# Fitting a nanobody to a BFD-like domain

A binder at this site has to cover hydrophobic side chains while accommodating the lysines, arginine and aspartate that lie among them, on a surface made partly of helices and partly of loops. The target is a BFD-like [2Fe-2S] binding domain-containing protein from Gammaproteobacteria, and the binder is a 123-residue nanobody. All structures and outcomes here are computed predictions, not laboratory measurements.

Target sequence: MKPDCHTAMIQLIQQARDAFPFGVPEAELCGGKCIGCPKKLLELVDTELCDWETRLEHGEVPKLGDISRLGKLCRNVHRGLKRNGVV

Starting nanobody: EVQLVESGGGLVQAGGSLRLSCAASGFTVSDYIMGWYRQAPGKQRVVVASIDSNGRPDYSNSVKGRFTISRDNAKNTVYLQMNSLKPEDTAVYYCAKVDPDYFEELFGLKIYWGQGTQVTVSS

Backbone model:
């Protein structure tokens, strides 16, 4: 499929859904020694992913800047989760 | 091998116009998302305009209505027509081939850059 911004956003969202442990209970994420609070980081990215999924479902075409910003958020959250051993 | 060669930059007074060109080789511009990014001194490189494989253009809010991205598939060239230029448009402008390929960069776009062309808008 030819690359366009809609497809790029779908692929980014899928990569984030595959990479982040949204289904893991809070107690298992961080046994009392959190750096940067992994649950809040997961909630932040989950909120953004859900927002974009809804916007795409309603026919919105993302801009290249939107993809770049979401990607940066995902990278930052991933780094924070990695420090806590969550990913 | 991917090559992107920008031209058309220069010094222009506020309110003036410039047209940037990006001659591409090693790939077909209509098969990718092509973009124009700019980097002002001390700032991050940011997208100002893009054109997707279907020819649909898009613009940042700061340039919408003033800049027009286009491409000539026969010449494998992408253009940026910049009108009503302002001093805040002063930056190095980069042509970009954008490949949404996340295998090499987690959560990233794979971007191939040109060398850049300076645009300076004097007041």
């Amino acid at each position: 499929m030819k690359p366009d911004c809609h497809t790029a956003m779908i692929q980014l969202i899928q990569q984030a859904r595959d990479a982040f442990p949204f289904g893991v209970p809070e107690a298992e994420l961080c046994g009392g020694k959190c750096i940067g609070c992994p649950k809040k980081l997961l909630e932040l990215v989950d909120t953004e992913l859900c927002d974009w999924e809804t916007r795409l479902e309603h026919g919105e075409v993302p801009k290249l800047g939107d993809i770049s910003r979401l990607g940066k958020l995902c990278r930052n959250v991933h780094r924070g989760l990695k420090r806590n051993g969550v990913v | 091998e991917v090559q992107l060669v920008e031209s058309g930059g220069g010094l222009v007074q506020a309110g003036g116009s410039l047209r940037l060109s990006c001659a591409a080789s090693g790939f077909t511009v209509s098969d990718y998302i092509m973009g124009w990014y700019r980097q002002a001194p001390g700032k991050q490189r940011v997208v100002v305009a893009s054109i997707d494989s279907n020819g649909r253009p898009d613009y940042s809010n700061s340039v919408k209505g003033r800049f027009t991205i286009s491409r000539d598939n026969a010449k494998n060239t992408v253009y940026l027509q910049m009108n009503s230029l302002k001093p805040e448009d002063t930056a190095v402008y980069y042509c970009a081939k954008v490949d949404p390929d996340y295998f090499e960069e987690l959560f990233g776009l794979k971007i191939y850059w040109g060398q850049g062309t300076q645009v300076t808008v004097s007041s």

Numbering runs sequentially along each chain and follows no antibody scheme. Residues belong to the binder unless marked as the target's. Each design is made from the best design so far and compared with it.

## 1. D58Y

D58, in CDR2, rests against target K63. The thing to know about D58Y is that it is predicted to weaken the interaction. The variant cannot be placed reliably on the target, so its contacts are unknown. The ring may be too bulky beside this target loop, and the swap is dropped.

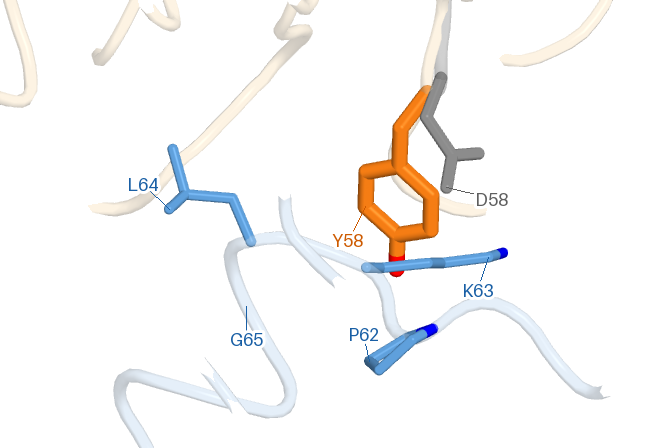
D58Y laid onto the earlier pose, with the old side chain gray, the new one orange, and target P62, K63, L64 and G65 blue. The close-ups each come from a single predicted structure, whose polar contacts are dashed; the text counts only contacts that most of the models share.

## 2. S30D and L106I

S30, in CDR1, grazes target K2, while L106, in CDR3, lies against target Q15 and H78. For this pair, predicted binding is lower. No dependable pose emerges. Isoleucine branches closer to the backbone and might fit the helices less well, but either swap could be responsible, and neither is kept.

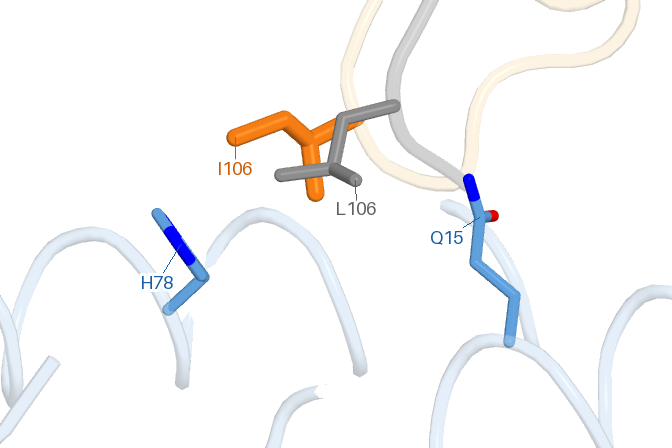
L106I beside target Q15 and H78.

## 3. Y102L and F107H

In CDR3, Y102 touches target Q11, L12 and Q15 and hydrogen-bonds to target A8 and Q15. F107 sits among target L12, Q15, A16, A19, F20, G71, C74, R75 and H78, its backbone hydrogen-bonding to target Q15 and R75. With these swaps, the nanobody is predicted to rank below the best design so far. Its placement is uncertain. Polar histidine may suit that largely hydrophobic pocket poorly, though the two effects cannot be separated. Both swaps are dropped.

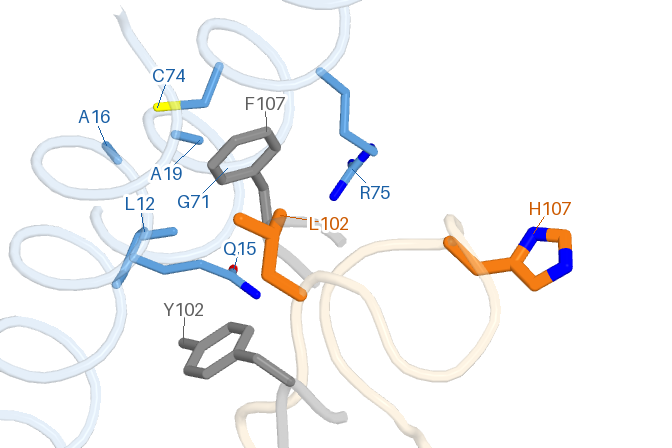
F107H and Y102L laid onto the earlier pose, with target L12, Q15, A16, A19, G71, C74 and R75.

## 4. S53E

S53, in CDR2, touches target K2 and hydrogen-bonds to the backbone of target P3. After S53E, predicted affinity is retained. The glutamate gives up those contacts and lies against target D4, a like charge. Among other shifts, Y37 gains a hydrogen bond to target S68 and Y102 loses one to target Q15. Gains and losses plausibly cancel, and S53 stays.

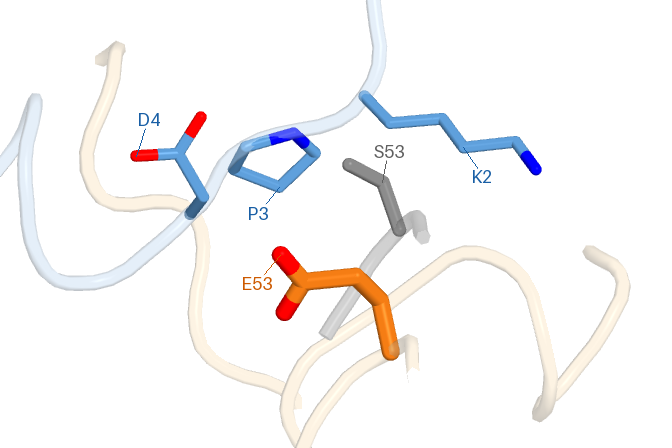
S53E beside target K2, P3 and D4.

## 5. D58Q

This swap replaces the aspartate touching target K63 with a longer, neutral amide. If the binder takes D58Q, its complex is expected to form about as readily. Q58 still meets target K63 and hydrogen-bonds to the backbone of target V61, P62 and L64. In CDR3, F103 gains contacts while Y102 and L106 lose some, which may offset the new bonds. The starting design remains the best so far.

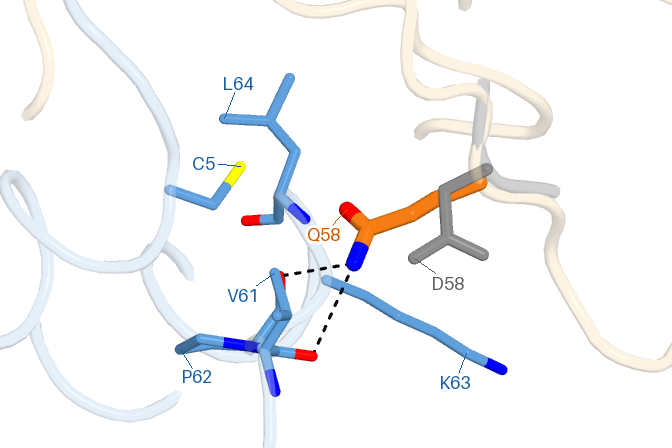
D58Q with target C5, V61, P62, K63 and L64.

## 6. S50V and S53L

Both serines are in CDR2: S50 touches target L64, and S53 meets target K2 and the backbone of target P3. With these swaps, modelled binding suffers. The prediction settles on no clear arrangement. Leucine cannot make serine's side-chain hydrogen bond, and valine might crowd target L64, but neither explanation is isolated. Both serines stay.

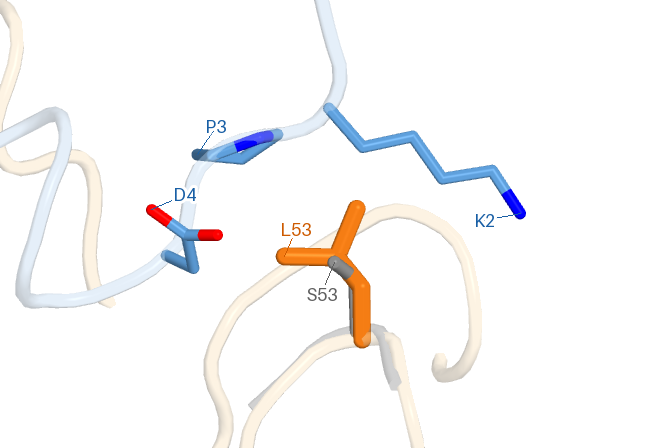
S53L laid onto the earlier pose, near target K2, P3 and D4.

## 7. F107M

F107 occupies the pocket lined by target L12, A16, F20, C74 and their neighbours. The main point about F107M is that it weakens the computed interaction. There is no trustworthy pose to inspect. Methionine is also hydrophobic, so the pocket probably needs the size or rigid shape of the phenyl ring as well. The swap is dropped.

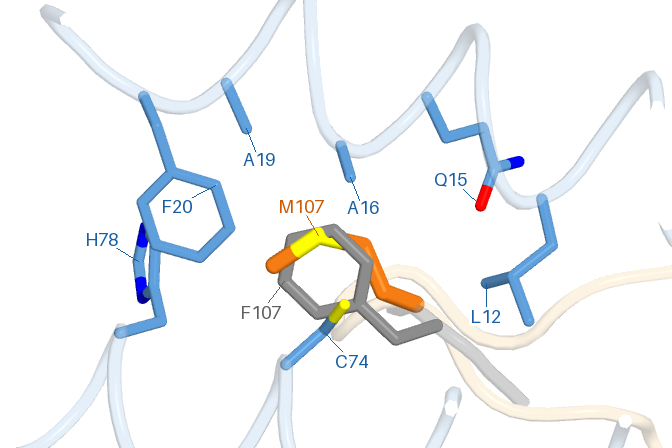
F107M among target L12, Q15, A16, A19, F20, C74 and H78.

## 8. F107K

Here lysine replaces the same phenylalanine, whose contacts also include target R75 and H78. For F107K, predicted binding is lower, and the bound geometry is unresolved. A positive charge would likely be costly to bury in a hydrophobic pocket next to an arginine. F107 stays.

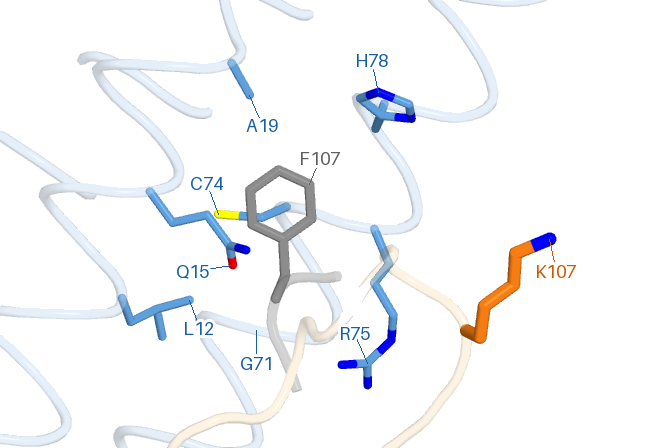
F107K laid onto the earlier pose, with target L12, Q15, A19, G71, C74, R75 and H78.

## 9. D101L

D101, in CDR3, has no consistent contact with the target. With D101L, the nanobody is predicted to rank above the best design so far. L101 lies against target P3, P100 reaches target D4, and F103 takes over from Y102 at target Q11 and L12, while I33 leaves target P3. A nonpolar side chain probably suits the proline ring better than a carboxylate does. D101L is carried forward.

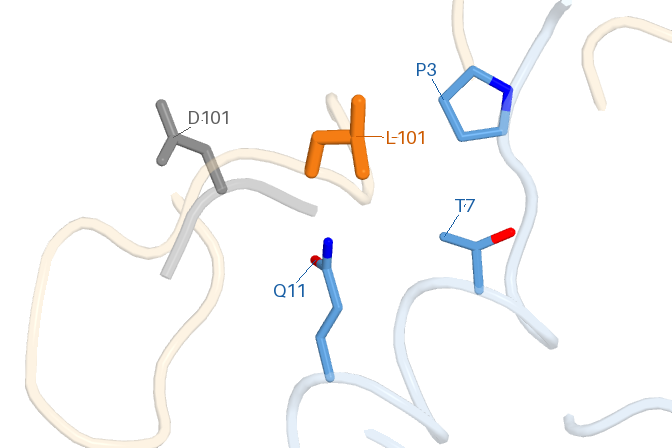
D101L near target P3, T7 and Q11, with the old binder laid onto the new pose.

## 10. G108D

G108, in CDR3, only brushes target R75. After G108D, predicted affinity is improved. The aspartate forms a salt bridge with that arginine, and no other contacts change, so the charge pair is the likely cause. The best design so far now carries D101L and G108D.

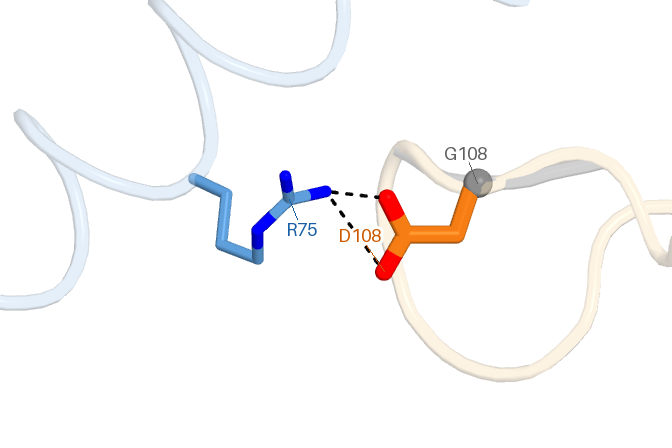
G108D beside target R75.

## 11. L101D

L101 touches target P3, and this swap restores the original aspartate with D108 in place. If the binder takes L101D, its complex is expected to form less readily. D101 also touches target P3, and a like-charge approach between D52 and target D4 disappears, so the contacts alone do not explain the loss. Taking water away from a carboxylate beside the proline may be the cost. L101 stays.

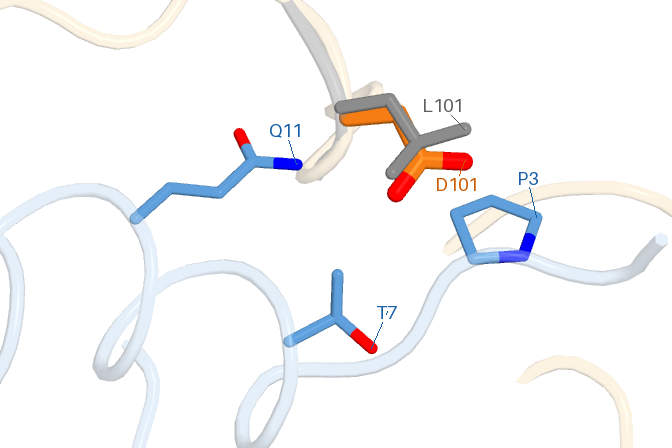
L101D near target P3, T7 and Q11.

## 12. V98F

V98, near the start of CDR3, rests against target L64. As for V98F, predicted binding suffers badly. No reliable complex is obtained. Several binder side chains already surround that leucine, so there is probably no room for a phenyl ring. V98 stays.

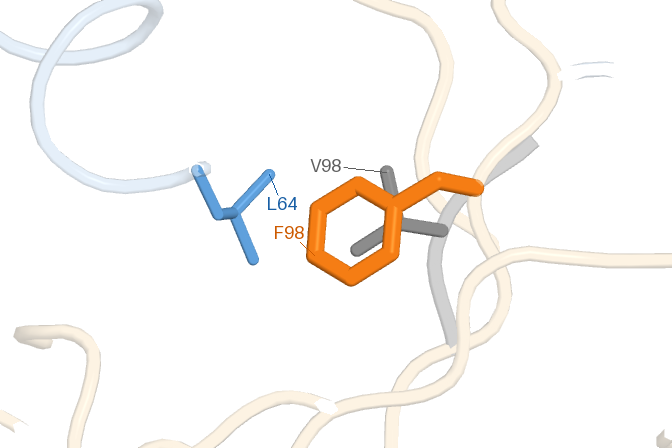
V98F beside target L64.

## 13. P57I and Y102D

Neither P57, in CDR2, nor Y102, in CDR3, holds a steady target contact at this stage. The thing to know about this pair is that it is predicted to strengthen the interaction. The new residues make no lasting contact either, but N54 gains a hydrogen bond to the backbone of target K2, and R56 meets target V61. The effect looks indirect: removing proline might let CDR2 adjust, or aspartate might complement the site's positive charges. Neither swap can be credited alone, and both are carried forward.

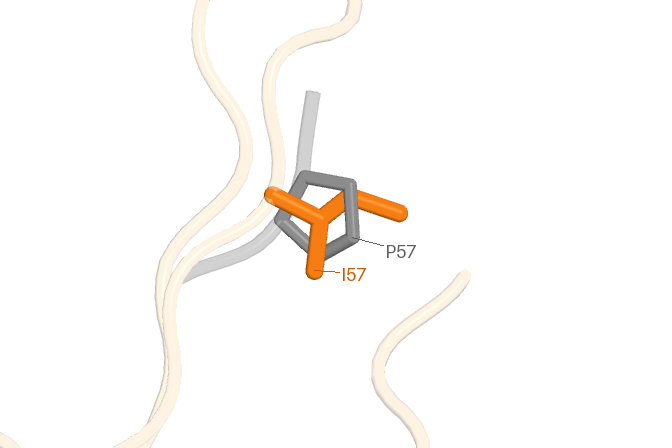
P57I, with no target residue close enough to be drawn.

## 14. V98F

V98 still touches target L64, now in a binder carrying I57 and D102. For V98F in this setting, predicted binding is far lower. The variant again lacks a credible pose, which suggests that the intervening swaps have opened no extra room here. The valine is kept.

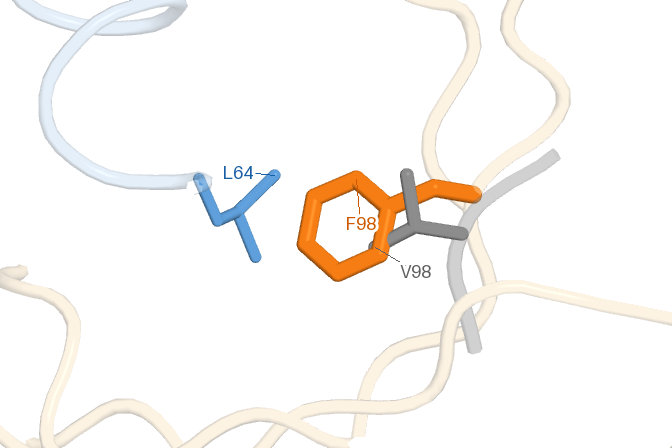
V98F and target L64.

## 15. F103L

F103, in CDR3, lies across target Q11, L12 and Q15 on one helix. With F103L, the nanobody is predicted to rank far below the best design so far. Leucine merely skims target Q15. Some contacts appear elsewhere, but N54, P100 and L109 lose links to target K2, D4 and A8, respectively. The broad ring probably covers a stretch of helix that leucine cannot span. F103 stays.

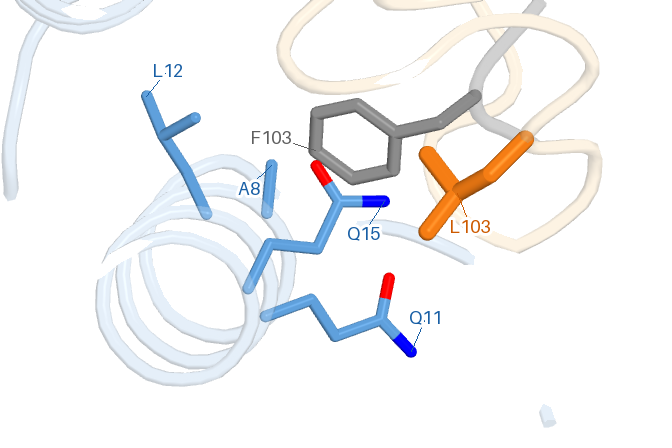
F103L with target A8, Q11, L12 and Q15.

## 16. D58N

D58 still touches target K63, and asparagine offers a similar shape without the charge. After D58N, predicted affinity is retained. N58 keeps the contact, and R56 gains a salt bridge with target D4 that brings no evident net benefit. As with glutamine, the negative charge seems dispensable here. The swap is not carried forward.

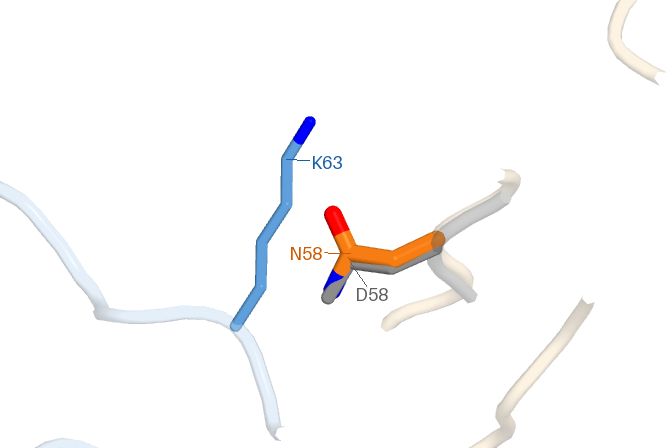
D58N beside target K63.

## 17. R56L

R56, in CDR2, leans on target V61. If the binder takes R56L, its complex is expected to form far less readily. Leucine still touches target V61. N54 loses its hydrogen bond to target K2 and I33 leaves target L64, although other contacts appear, including a salt bridge from D58 to target K63. These exchanges do not clearly explain so large a drop; arginine's reach or charge may matter. The swap is dropped.

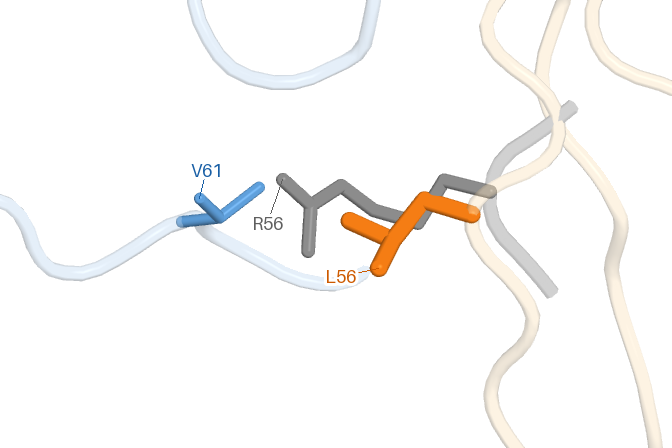
R56L beside target V61.

## 18. R56G

This swap removes the R56 side chain that meets target V61. In the case of R56G, modelled binding suffers greatly. Glycine holds no stable target contact, although Y37 reaches target L64 and L106 reaches target H78. A looser CDR2 may contribute, but leucine also fares badly, which points to something specific to arginine. R56 stays.

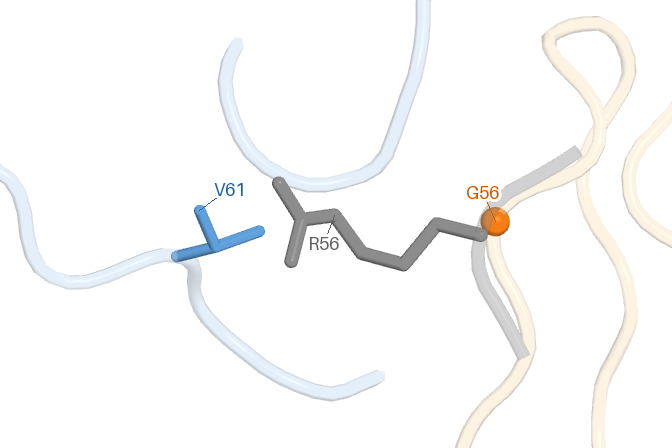
R56G and target V61.

## The best design overall

Design 13 is the best overall, carrying P57I, D101L, Y102D and G108D. It is predicted to bind far better than the starting nanobody, with moderate confidence in the modelled interface.

Final nanobody: EVQLVESGGGLVQAGGSLRLSCAASGFTVSDYIMGWYRQAPGKQRVVVASIDSNGRIDYSNSVKGRFTISRDNAKNTVYLQMNSLKPEDTAVYYCAKVDPLDFEELFDLKIYWGQGTQVTVSS

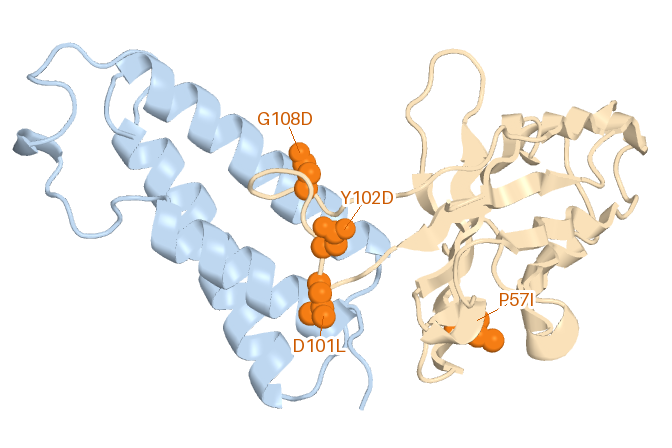
The whole final complex, with the target pale blue, the binder pale orange, and side chains that differ from the start as orange spheres.

## What this target wants from a binder

The predictions favor two CDR3 phenyl rings against the target's helices: F107 in the pocket around target L12, F20 and C74, and F103 across target Q11, L12 and Q15. Hydrophobicity alone appears insufficient, since methionine at 107 lowers predicted binding and leucine at 103 lowers it sharply. Lysine at 107 is also disfavored.

Nearby, they favor side chains matched to their partners, with an acid at 108 for target R75 and leucine over aspartate at 101 for target P3. Beside target L64, position 98 is far better served by compact valine than by phenylalanine.

In CDR2, the predictions strongly favor arginine at 56 over leucine or glycine, for reasons the contacts leave unclear. Position 58 accepts aspartate, asparagine or glutamine, while tyrosine is best avoided. I57 and D102 are supported only as a pair, just as S30D with L106I and S50V with S53L are disfavored only as pairs.